Side-chain swaps in an antibody Fv against a KTSC domain-containing protein

The starting design was an antibody Fv directed at a KTSC domain-containing protein from Pluralibacter, whose sequence here may represent a single domain. All structures and outcomes below came from a prediction model, and real binding may differ.

Target: MEIYANKKGTSGVKAYEIEQDSITVYFKNSSVYLYNASHPGSAVVAEMQKLARRGEGLNDYINQHVKADCFVLKR

Starting design: VH: QVQLVQSGAEVKKPGSSVKVSCKASGDISKNYFISWVRQAPGQGLEWMGGILAIIDMINYAPKFQDTVTITADKSTNTVYMEMRSLRSEDTAVYYCASNVRRSFLSVGRDPWGQGTLVTVSS VL: QSALTQPASVSGSPGQSITISCTGTSSVIGLFGFVSWYQQHPGKAPKLMIFDANKRPSGVSNRFSGSKSGNTASLTISGLQVEDEADYYCSSLSVSEGGIVFGGGTKLTVL

Computed backbone of the complex, before any changes:
Amino acid sequence: MEIYANKKGTSGVKAYEIEQDSITVYFKNSSVYLYNASHPGSAVVAEMQKLARRGEGLNDYINQHVKADCFVLKR
Amino acid sequence: QVQLVQSGAEVKKPGSSVKVSCKASGDISKNYFISWVRQAPGQGLEWMGGILAIIDMINYAPKFQDTVTITADKSTNTVYMEMRSLRSEDTAVYYCASNVRRSFLSVGRDPWGQGTLVTVSS
Amino acid sequence: QSALTQPASVSGSPGQSITISCTGTSSVIGLFGFVSWYQQHPGKAPKLMIFDANKRPSGVSNRFSGSKSGNTASLTISGLQVEDEADYYCSSLSVSEGGIVFGGGTKLTVL
């Protein structure tokens, strides 16, 4: 698990975990979502992994390009 | 490998509270999800909740959300489970356990604490 | 009552193979492969035997194997030994149950 750098300071993303072809995102409201090759797909997951490591733009990318195309692990 | 050592057995009256400790040999602010699991005599395993101390995330099973409080003290590497309004049905062995993988997604639990017997009798 | 259903008991003879089933809904078992199996001897803490449906922790015998098909996970014990006599629990993540759930347990008797 890695702490999201949150370079802008305004992101709701708290932490993330990167596996082969997936990312799990932990939000400040304690919600947890899984993104993988099935939902939303490998190309989108690769971009999310890149943004997560960068520490900015991940939540905006999710809201604009991914939306609800994921698995809910904890509401 | 982290080791988990729990506090000793307790005898409680109905309506009282109990607080069980789980001391880790390693740093709990690393990626460990520490769960509490109970087992009534002759019964199965029941997950109560857990804490991911690195991000202060706590998840309770709905059955326990109103009576159980899970906390962590990072300075002592100790997780606590407090249960209020005890009933005789809460007589059980209470275990703490760590996840095998540091992910919330992994449900594999290794290691386990030795267990703490809590007896609730009037 | 449990979101995961296990047989109450199974039995086998030394040297045989046995399988213990764990059945849930598609939202519990079918999507994630987050199934684990525990062995518990009387008076002892549970021991992890299988995680992520089919992976063995270090130090667990290769006589223990796990699989998943549809909504059913399975634990198979080959070359059954007397010390395998114990209670066995499956576990998975269930969002609908609010977190982690355990099956009701299966008593394995070695005859």

Antibody residues are marked HC (heavy chain) or LC (light chain) and numbered sequentially along each chain; unmarked residues belong to the target.

The Fv sat mainly against the target's strands. CDR-H1 reached Met1, while CDR-H2 stretched from Met1 and Ile3 across Lys14, Tyr26, Ser30 and Val32 to Lys74. CDR-H3 placed HC Phe104 against Tyr26, Val32 and Lys74 and made polar contacts with Glu17 and Glu19. The light chain covered a hydrophobic patch formed by Leu34, Phe71 and Leu73. Each new design was compared with the baseline, the best design up to that point, which was initially this one.

1. The first design had valine in place of HC Met57, a CDR-H2 residue that lay against Tyr26, Ser30 and Val32. It ranked lower, and the model could not place the Fv with confidence. A short, branched side chain probably could not span the surface that methionine covered.

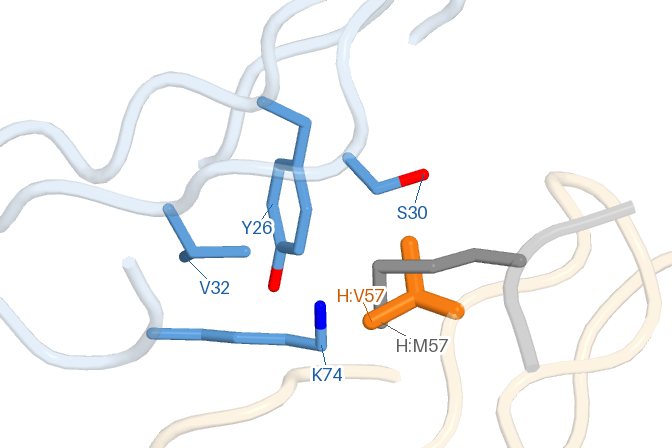
Valine in place of HC Met57 near Tyr26, Ser30, Val32 and Lys74, with the old side chain gray, the new one orange and target residues blue. The close-ups each come from a single predicted structure, whose polar contacts are dashed; only those that persist from model to model count as bonds in the text.

2. This design combined glutamine in place of HC Met57, arginine in place of HC Ser103 and phenylalanine in place of HC Leu105. The methionine had touched Tyr26, Ser30 and Val32; in CDR-H3, the serine had hydrogen-bonded to Glu17 and the leucine had grazed Leu73. The ranking was essentially unchanged, and the baseline stayed. In a shifted pose, the glutamine hydrogen-bonded to Lys14 and the Ser30 backbone, the arginine formed a salt bridge with Glu19, and the phenylalanine met Thr24, Val32, Tyr33 and Leu34. Losses at Met1, Ile3 and Lys74 may have offset these gains.

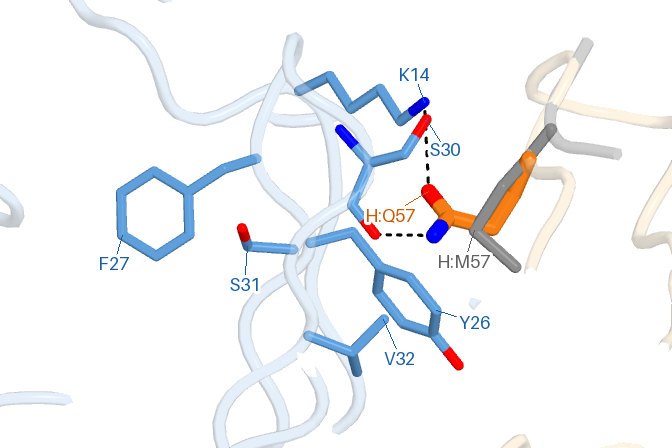
Glutamine in place of HC Met57, with Lys14, Tyr26, Ser30 and Val32.

3. Next came aspartate in place of HC Phe104, whose ring rested against Tyr26, Val32 and Lys74 and whose backbone hydrogen-bonded to Tyr26. The calculation strongly disfavored the swap and gave no reliable pose. Shedding water from a small carboxylate is costly, and this largely nonpolar site probably offered little in return.

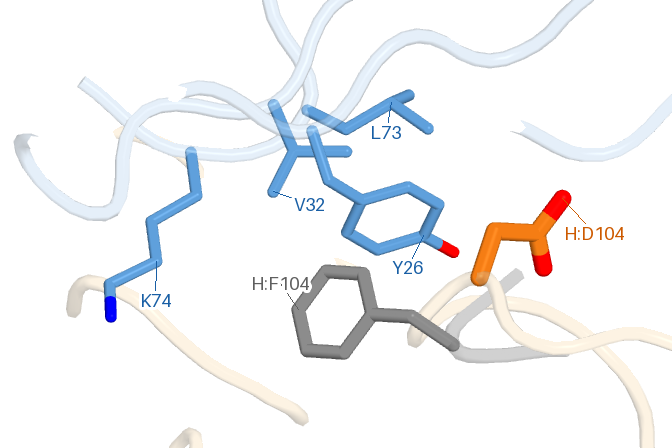
Aspartate in place of HC Phe104, with Tyr26, Val32, Leu73 and Lys74.

4. Asparagine in place of HC Arg101 altered the CDR-H3 residue that formed a salt bridge with Glu19. The design ranked about level with the baseline and was not kept. The asparagine found no lasting partner, and a few contacts elsewhere lapsed as LC Leu31 met Phe71. The salt bridge apparently contributed little, as is common where water competes for the charges.

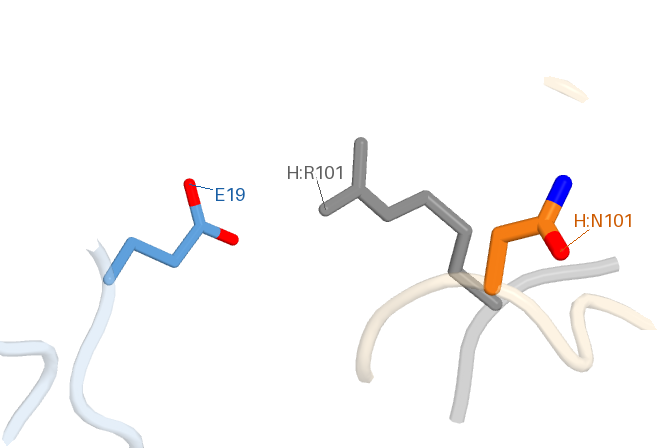
Asparagine in place of HC Arg101, with Glu19.

5. Three swaps came together: glutamate in place of HC Ile55, glutamine in place of HC Asn59 and tyrosine in place of HC Arg102. The isoleucine had contacted Met1, Lys14 and Tyr26, the asparagine had leaned on Lys74, and the arginine had brushed Glu17. The design was far inferior by the score, with no dependable pose. A charge at the closely packed isoleucine site was a plausible cause, but the three effects could not be separated.

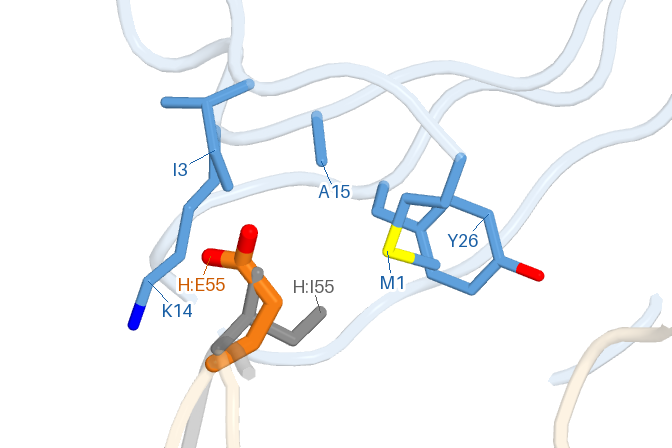
Glutamate in place of HC Ile55, overlaid on the baseline pose, with Met1, Lys14 and Tyr26.

6. In CDR-L3, tyrosine in place of LC Val95 changed a residue that sat against Leu73. This was predicted to impair binding. The tyrosine only skimmed Val72 and Leu73, and LC Phe32 lost its own contact with Leu73. The ring may have been too large to settle where valine had fitted.

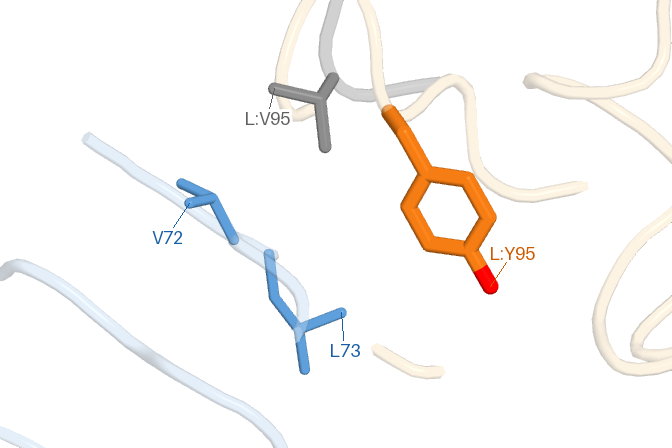
Tyrosine in place of LC Val95, with Val72 and Leu73.

7. Asparagine in place of HC Phe104 returned to the ring that touched Tyr26, Val32 and Lys74. The design ranked lower, and its pose was uncertain. Since asparagine is neutral, charge alone was unlikely to explain the aspartate result; both swaps removed a broad aromatic surface.

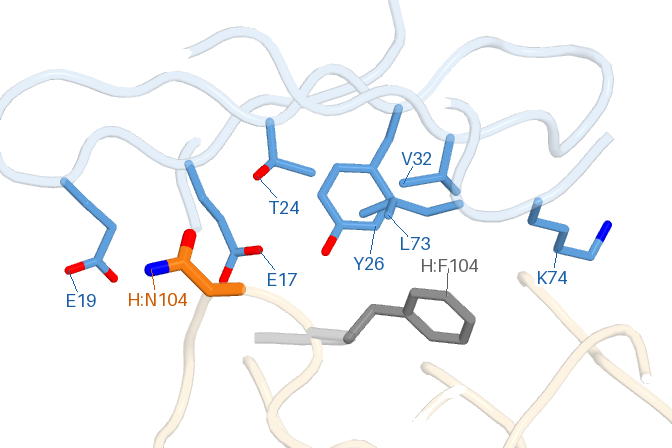
Asparagine in place of HC Phe104, overlaid on the baseline pose, with Tyr26, Val32, Leu73 and Lys74.

8. This design carried serine in place of HC Arg102, which made only glancing contact with Glu17. The calculation had no clear preference, so the baseline stood. The serine lightly touched Met1 and Glu17, and the neighboring HC Arg101 lost its salt bridge to Glu19. Neither the long side chain nor that bridge seemed essential.

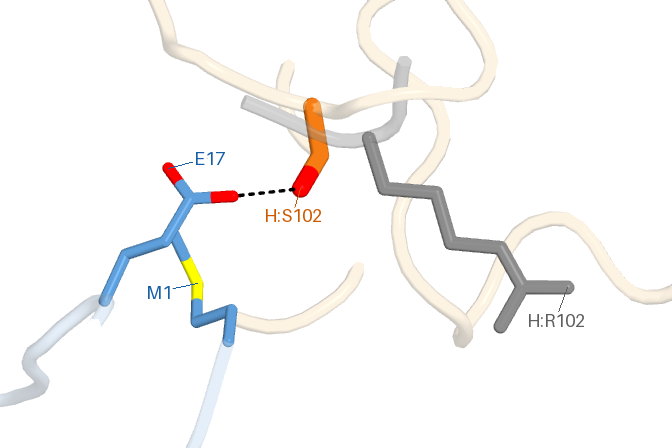
Serine in place of HC Arg102, with Met1 and Glu17.

9. In CDR-L1, tyrosine in place of LC Phe34 added a hydroxyl to a ring with no steady target contact. The swap was predicted to improve binding and entered the baseline. The tyrosine itself merely brushed Glu19, but the HC Phe104 backbone gained a hydrogen bond to Glu17 and HC Leu105 met Leu34, while HC Asn31 lost its bond to Met1. The benefit may have been indirect, through better seating of CDR-H3.

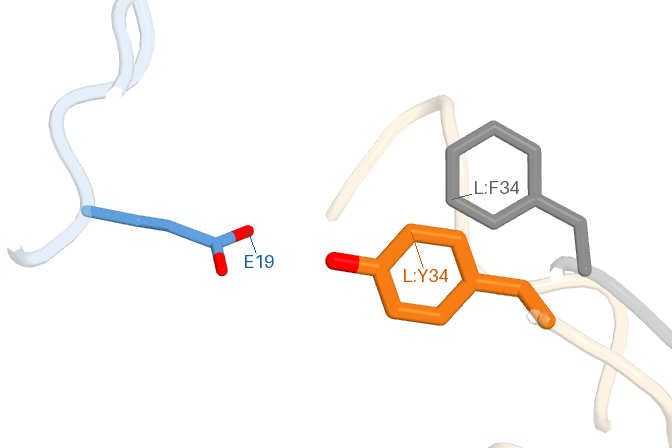
Tyrosine in place of LC Phe34, with Glu19.

10. Tyrosine in place of HC Phe104 followed. The phenylalanine now lay against Tyr26, Val32 and Leu73, with backbone hydrogen bonds to Glu17 and Tyr26. The design was superior by the score and became the baseline. Tyrosine kept the same packing partners and the bond to Glu17, though not the one to Tyr26. Retaining the ring probably preserved the fit, but the contacts did not explain the gain.

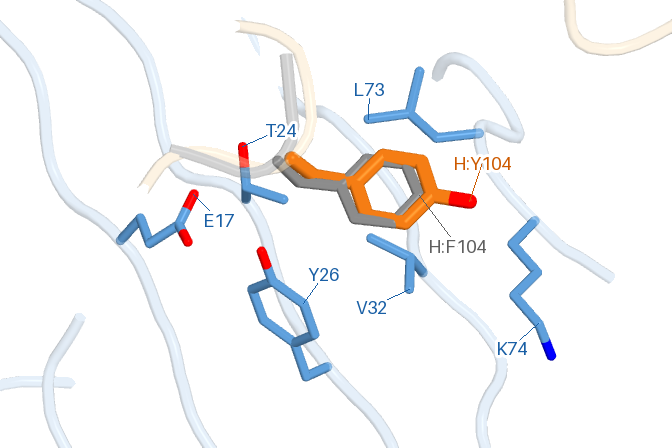
Tyrosine in place of HC Phe104, with Glu17, Tyr26, Val32 and Leu73.

11. Asparagine in place of HC Tyr104 exchanged the ring touching Tyr26, Val32 and Leu73 for a small amide. The design ranked far lower. The asparagine kept the backbone bond to Glu17 and both touched and hydrogen-bonded to Tyr26, but it reached neither Val32 nor Leu73. HC Leu105 also left Leu73. An added hydrogen bond seemed a poor substitute for hydrophobic coverage.

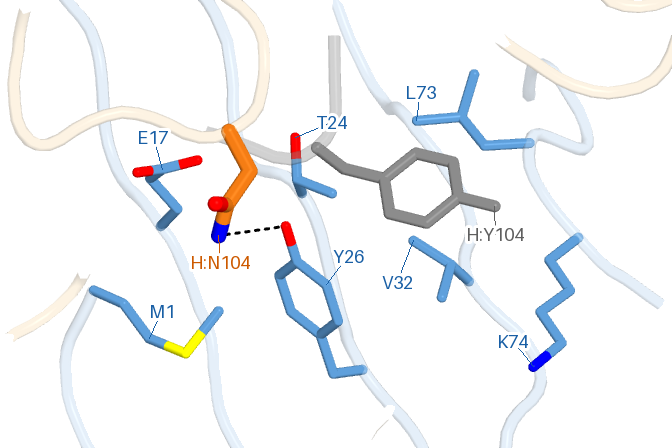
Asparagine in place of HC Tyr104, with Glu17, Tyr26, Val32 and Leu73.

12. The next swap was phenylalanine in place of HC Met57, which at this stage contacted Tyr26 and Val32. It was disfavored by the calculation. The ring met Val32 and Lys74 but missed Tyr26, and HC Tyr104 lost both Val32 and its bond to Glu17, suggesting crowding. Together with the valine result and the tolerated design containing glutamine, this pointed to a preference for a long, flexible side chain.

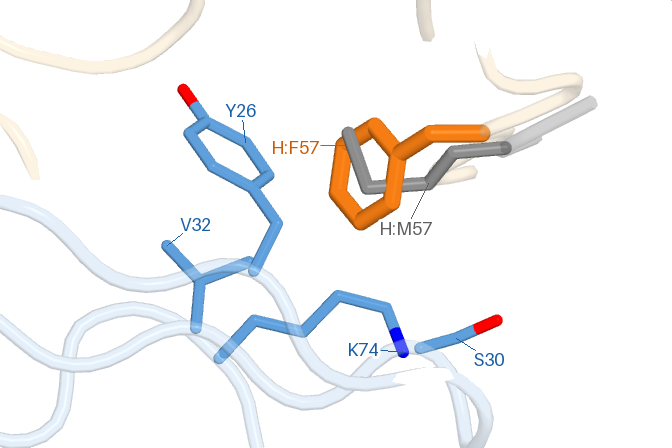
Phenylalanine in place of HC Met57, with Tyr26, Ser30, Val32 and Lys74.

13. Glycine in place of HC Ser103 removed a side chain that now only skirted Glu17, Glu19 and Tyr26. The swap was predicted to impair binding greatly. The glycine backbone hydrogen-bonded to Glu17, but HC Tyr104 lost Val32, HC Ile54 lost Ile3 and LC Phe32 lost Leu34. Glycine's backbone freedom may have loosened the loop beside its main aromatic residue.

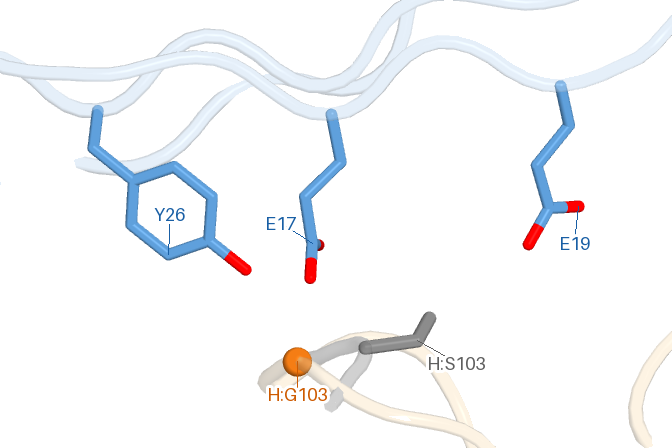
Glycine in place of HC Ser103, with Glu17, Glu19 and Tyr26.

14. This design had asparagine in place of HC Ser103, arginine in place of HC Tyr104 and lysine in place of LC Leu93. The serine had lightly touched Glu17, Glu19 and Tyr26, the tyrosine had covered Tyr26, Val32 and Leu73, and the leucine had grazed Leu73. It ranked far below the baseline, and no trustworthy pose emerged. Losing the ring and bringing two positive charges toward nonpolar surface were likely liabilities, though no single swap could be blamed.

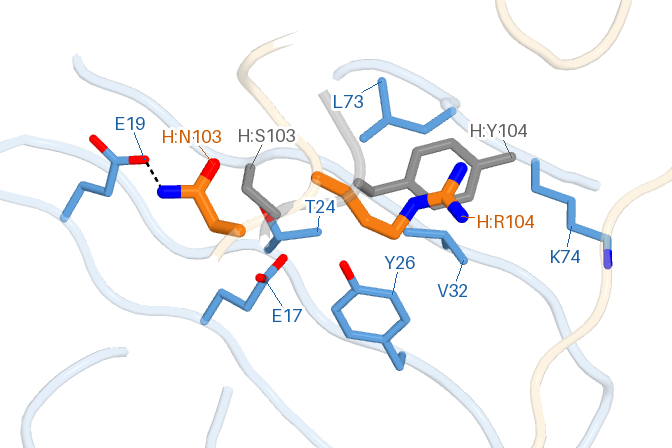
Arginine in place of HC Tyr104 and asparagine in place of HC Ser103, with Glu17, Glu19, Tyr26, Val32 and Leu73.

15. Tyrosine in place of HC Ile55 enlarged a residue that contacted Met1, Lys14 and Tyr26 and hydrogen-bonded to Lys14 through its backbone. The result was much inferior by the score. The tyrosine kept that bond and touched Met1, Ile3, Lys14 and Ala15, but it left Tyr26. HC Ile54 lost Ile3, and HC Leu105 lost Leu73. The site appeared to suit a compact aliphatic group better than a long, flat ring.

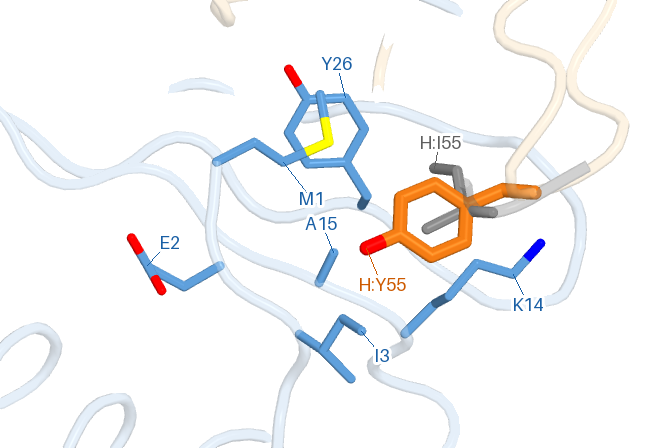
Tyrosine in place of HC Ile55, with Met1, Ile3, Lys14, Ala15 and Tyr26.

16. Serine in place of HC Asn31 and alanine in place of HC Phe33, both in CDR-H1, accompanied phenylalanine in place of LC Gly98 in CDR-L3. None of the old residues had steady target contact in the baseline. The calculation favored the design, and all three swaps were carried forward. The new phenylalanine lay against Arg75. The serine and alanine made no lasting contact, but HC Tyr32, between them, now touched Met1 and Tyr26 and hydrogen-bonded to the latter. Some contacts with Met1, Ile3 and Leu73 lapsed elsewhere. Smaller neighbors may have let HC Tyr32 approach, and aromatic rings pair well with arginine, but the credit could not be divided.

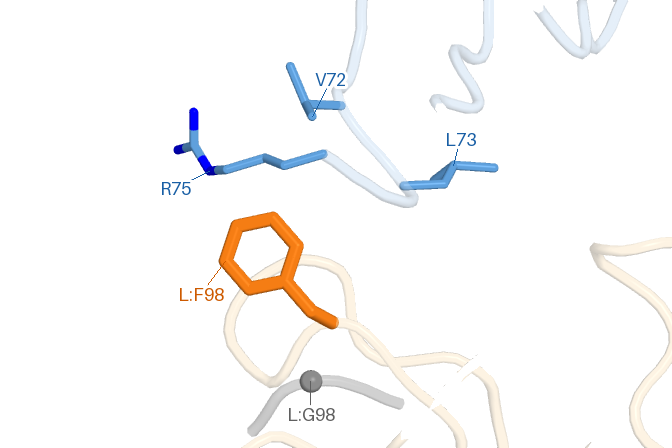
Phenylalanine in place of LC Gly98, with Val72, Leu73 and Arg75.

17. Glutamate in place of HC Tyr104 changed a residue that covered Tyr26, Val32 and Leu73 and made backbone bonds to Glu17 and Tyr26. It was strongly disfavored by the calculation. The glutamate retained only the Glu17 bond and contact with Tyr26, from which HC Tyr32 drew back. Like the other nonaromatic replacements here, it probably covered the hydrophobic surface poorly, and its charge may also have been unwelcome near Glu17.

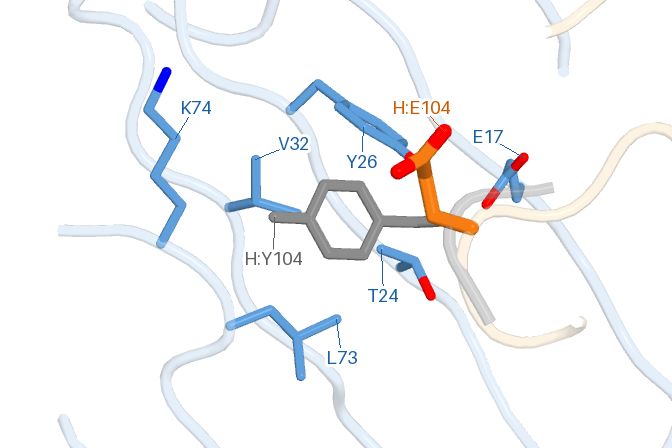
Glutamate in place of HC Tyr104, with Glu17, Tyr26, Val32 and Leu73.

18. This design joined lysine in place of HC Tyr32 with tryptophan in place of LC Leu31 and arginine in place of LC Phe32. The tyrosine had engaged Met1 and Tyr26, whereas the two CDR-L1 residues had no steady contact in the baseline. It ranked much lower. The tryptophan reached Leu34 and Phe71, but the arginine only brushed Glu19, Thr24 and Leu34, and the lysine found no partner. HC Tyr104 lost Val32 and its bond to Glu17. The lost heavy-chain contacts may have outweighed the tryptophan's new ones, although no swap was tested alone.

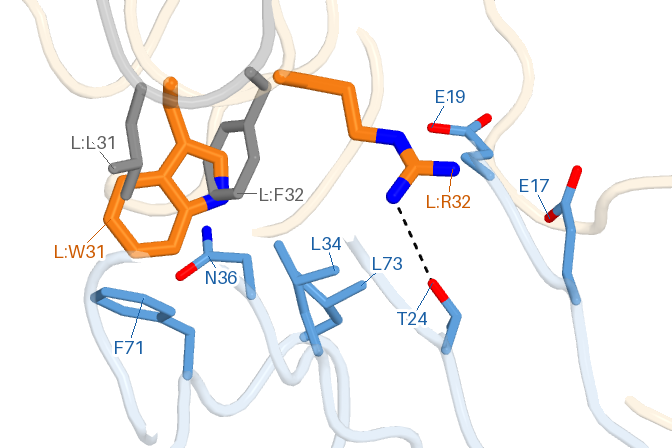
Tryptophan in place of LC Leu31 and arginine in place of LC Phe32, with Glu19, Thr24, Leu34 and Phe71.

Design 16 was the best overall. It differed from the start by carrying HC Ser31, HC Ala33, HC Tyr104, LC Tyr34 and LC Phe98. It ranked far higher than the starting design, and its interface was predicted with confidence.

Final design: VH: QVQLVQSGAEVKKPGSSVKVSCKASGDISKSYAISWVRQAPGQGLEWMGGILAIIDMINYAPKFQDTVTITADKSTNTVYMEMRSLRSEDTAVYYCASNVRRSYLSVGRDPWGQGTLVTVSS VL: QSALTQPASVSGSPGQSITISCTGTSSVIGLFGYVSWYQQHPGKAPKLMIFDANKRPSGVSNRFSGSKSGNTASLTISGLQVEDEADYYCSSLSVSEFGIVFGGGTKLTVL

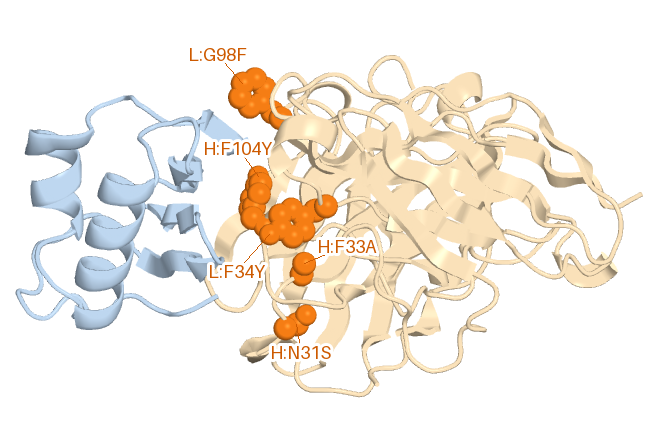
The whole final complex, with the target pale blue, the Fv pale orange and side chains that differ from the start as orange spheres.

Overall, the predictions favored a binder that covered Tyr26, Val32 and Leu73 with an aromatic ring at HC 104, preferably tyrosine, whose backbone could bond to Glu17 and Tyr26. Beside it, they favored compact isoleucine at HC 55 against Met1, Lys14 and Tyr26, and flexible methionine at HC 57 across Tyr26, Ser30, Val32 and Lys74. Serine at HC 103 and tyrosine at LC 34 seemed to support CDR-H3. The best design also set HC Tyr32 against Met1 and Tyr26, HC Leu105 against Leu34, LC Leu93 against Leu73 and LC Phe98 against Arg75, though these contributions were not isolated. The salt bridge to Glu19 appeared dispensable.

The changes to avoid, by these predictions, were small polar or charged residues at HC 104, glycine at HC 103, valine at HC 57, and aromatic rings at HC 55, HC 57 or LC 95. Well-fitted nonpolar coverage appeared to count for more than added bulk or extra polar contacts.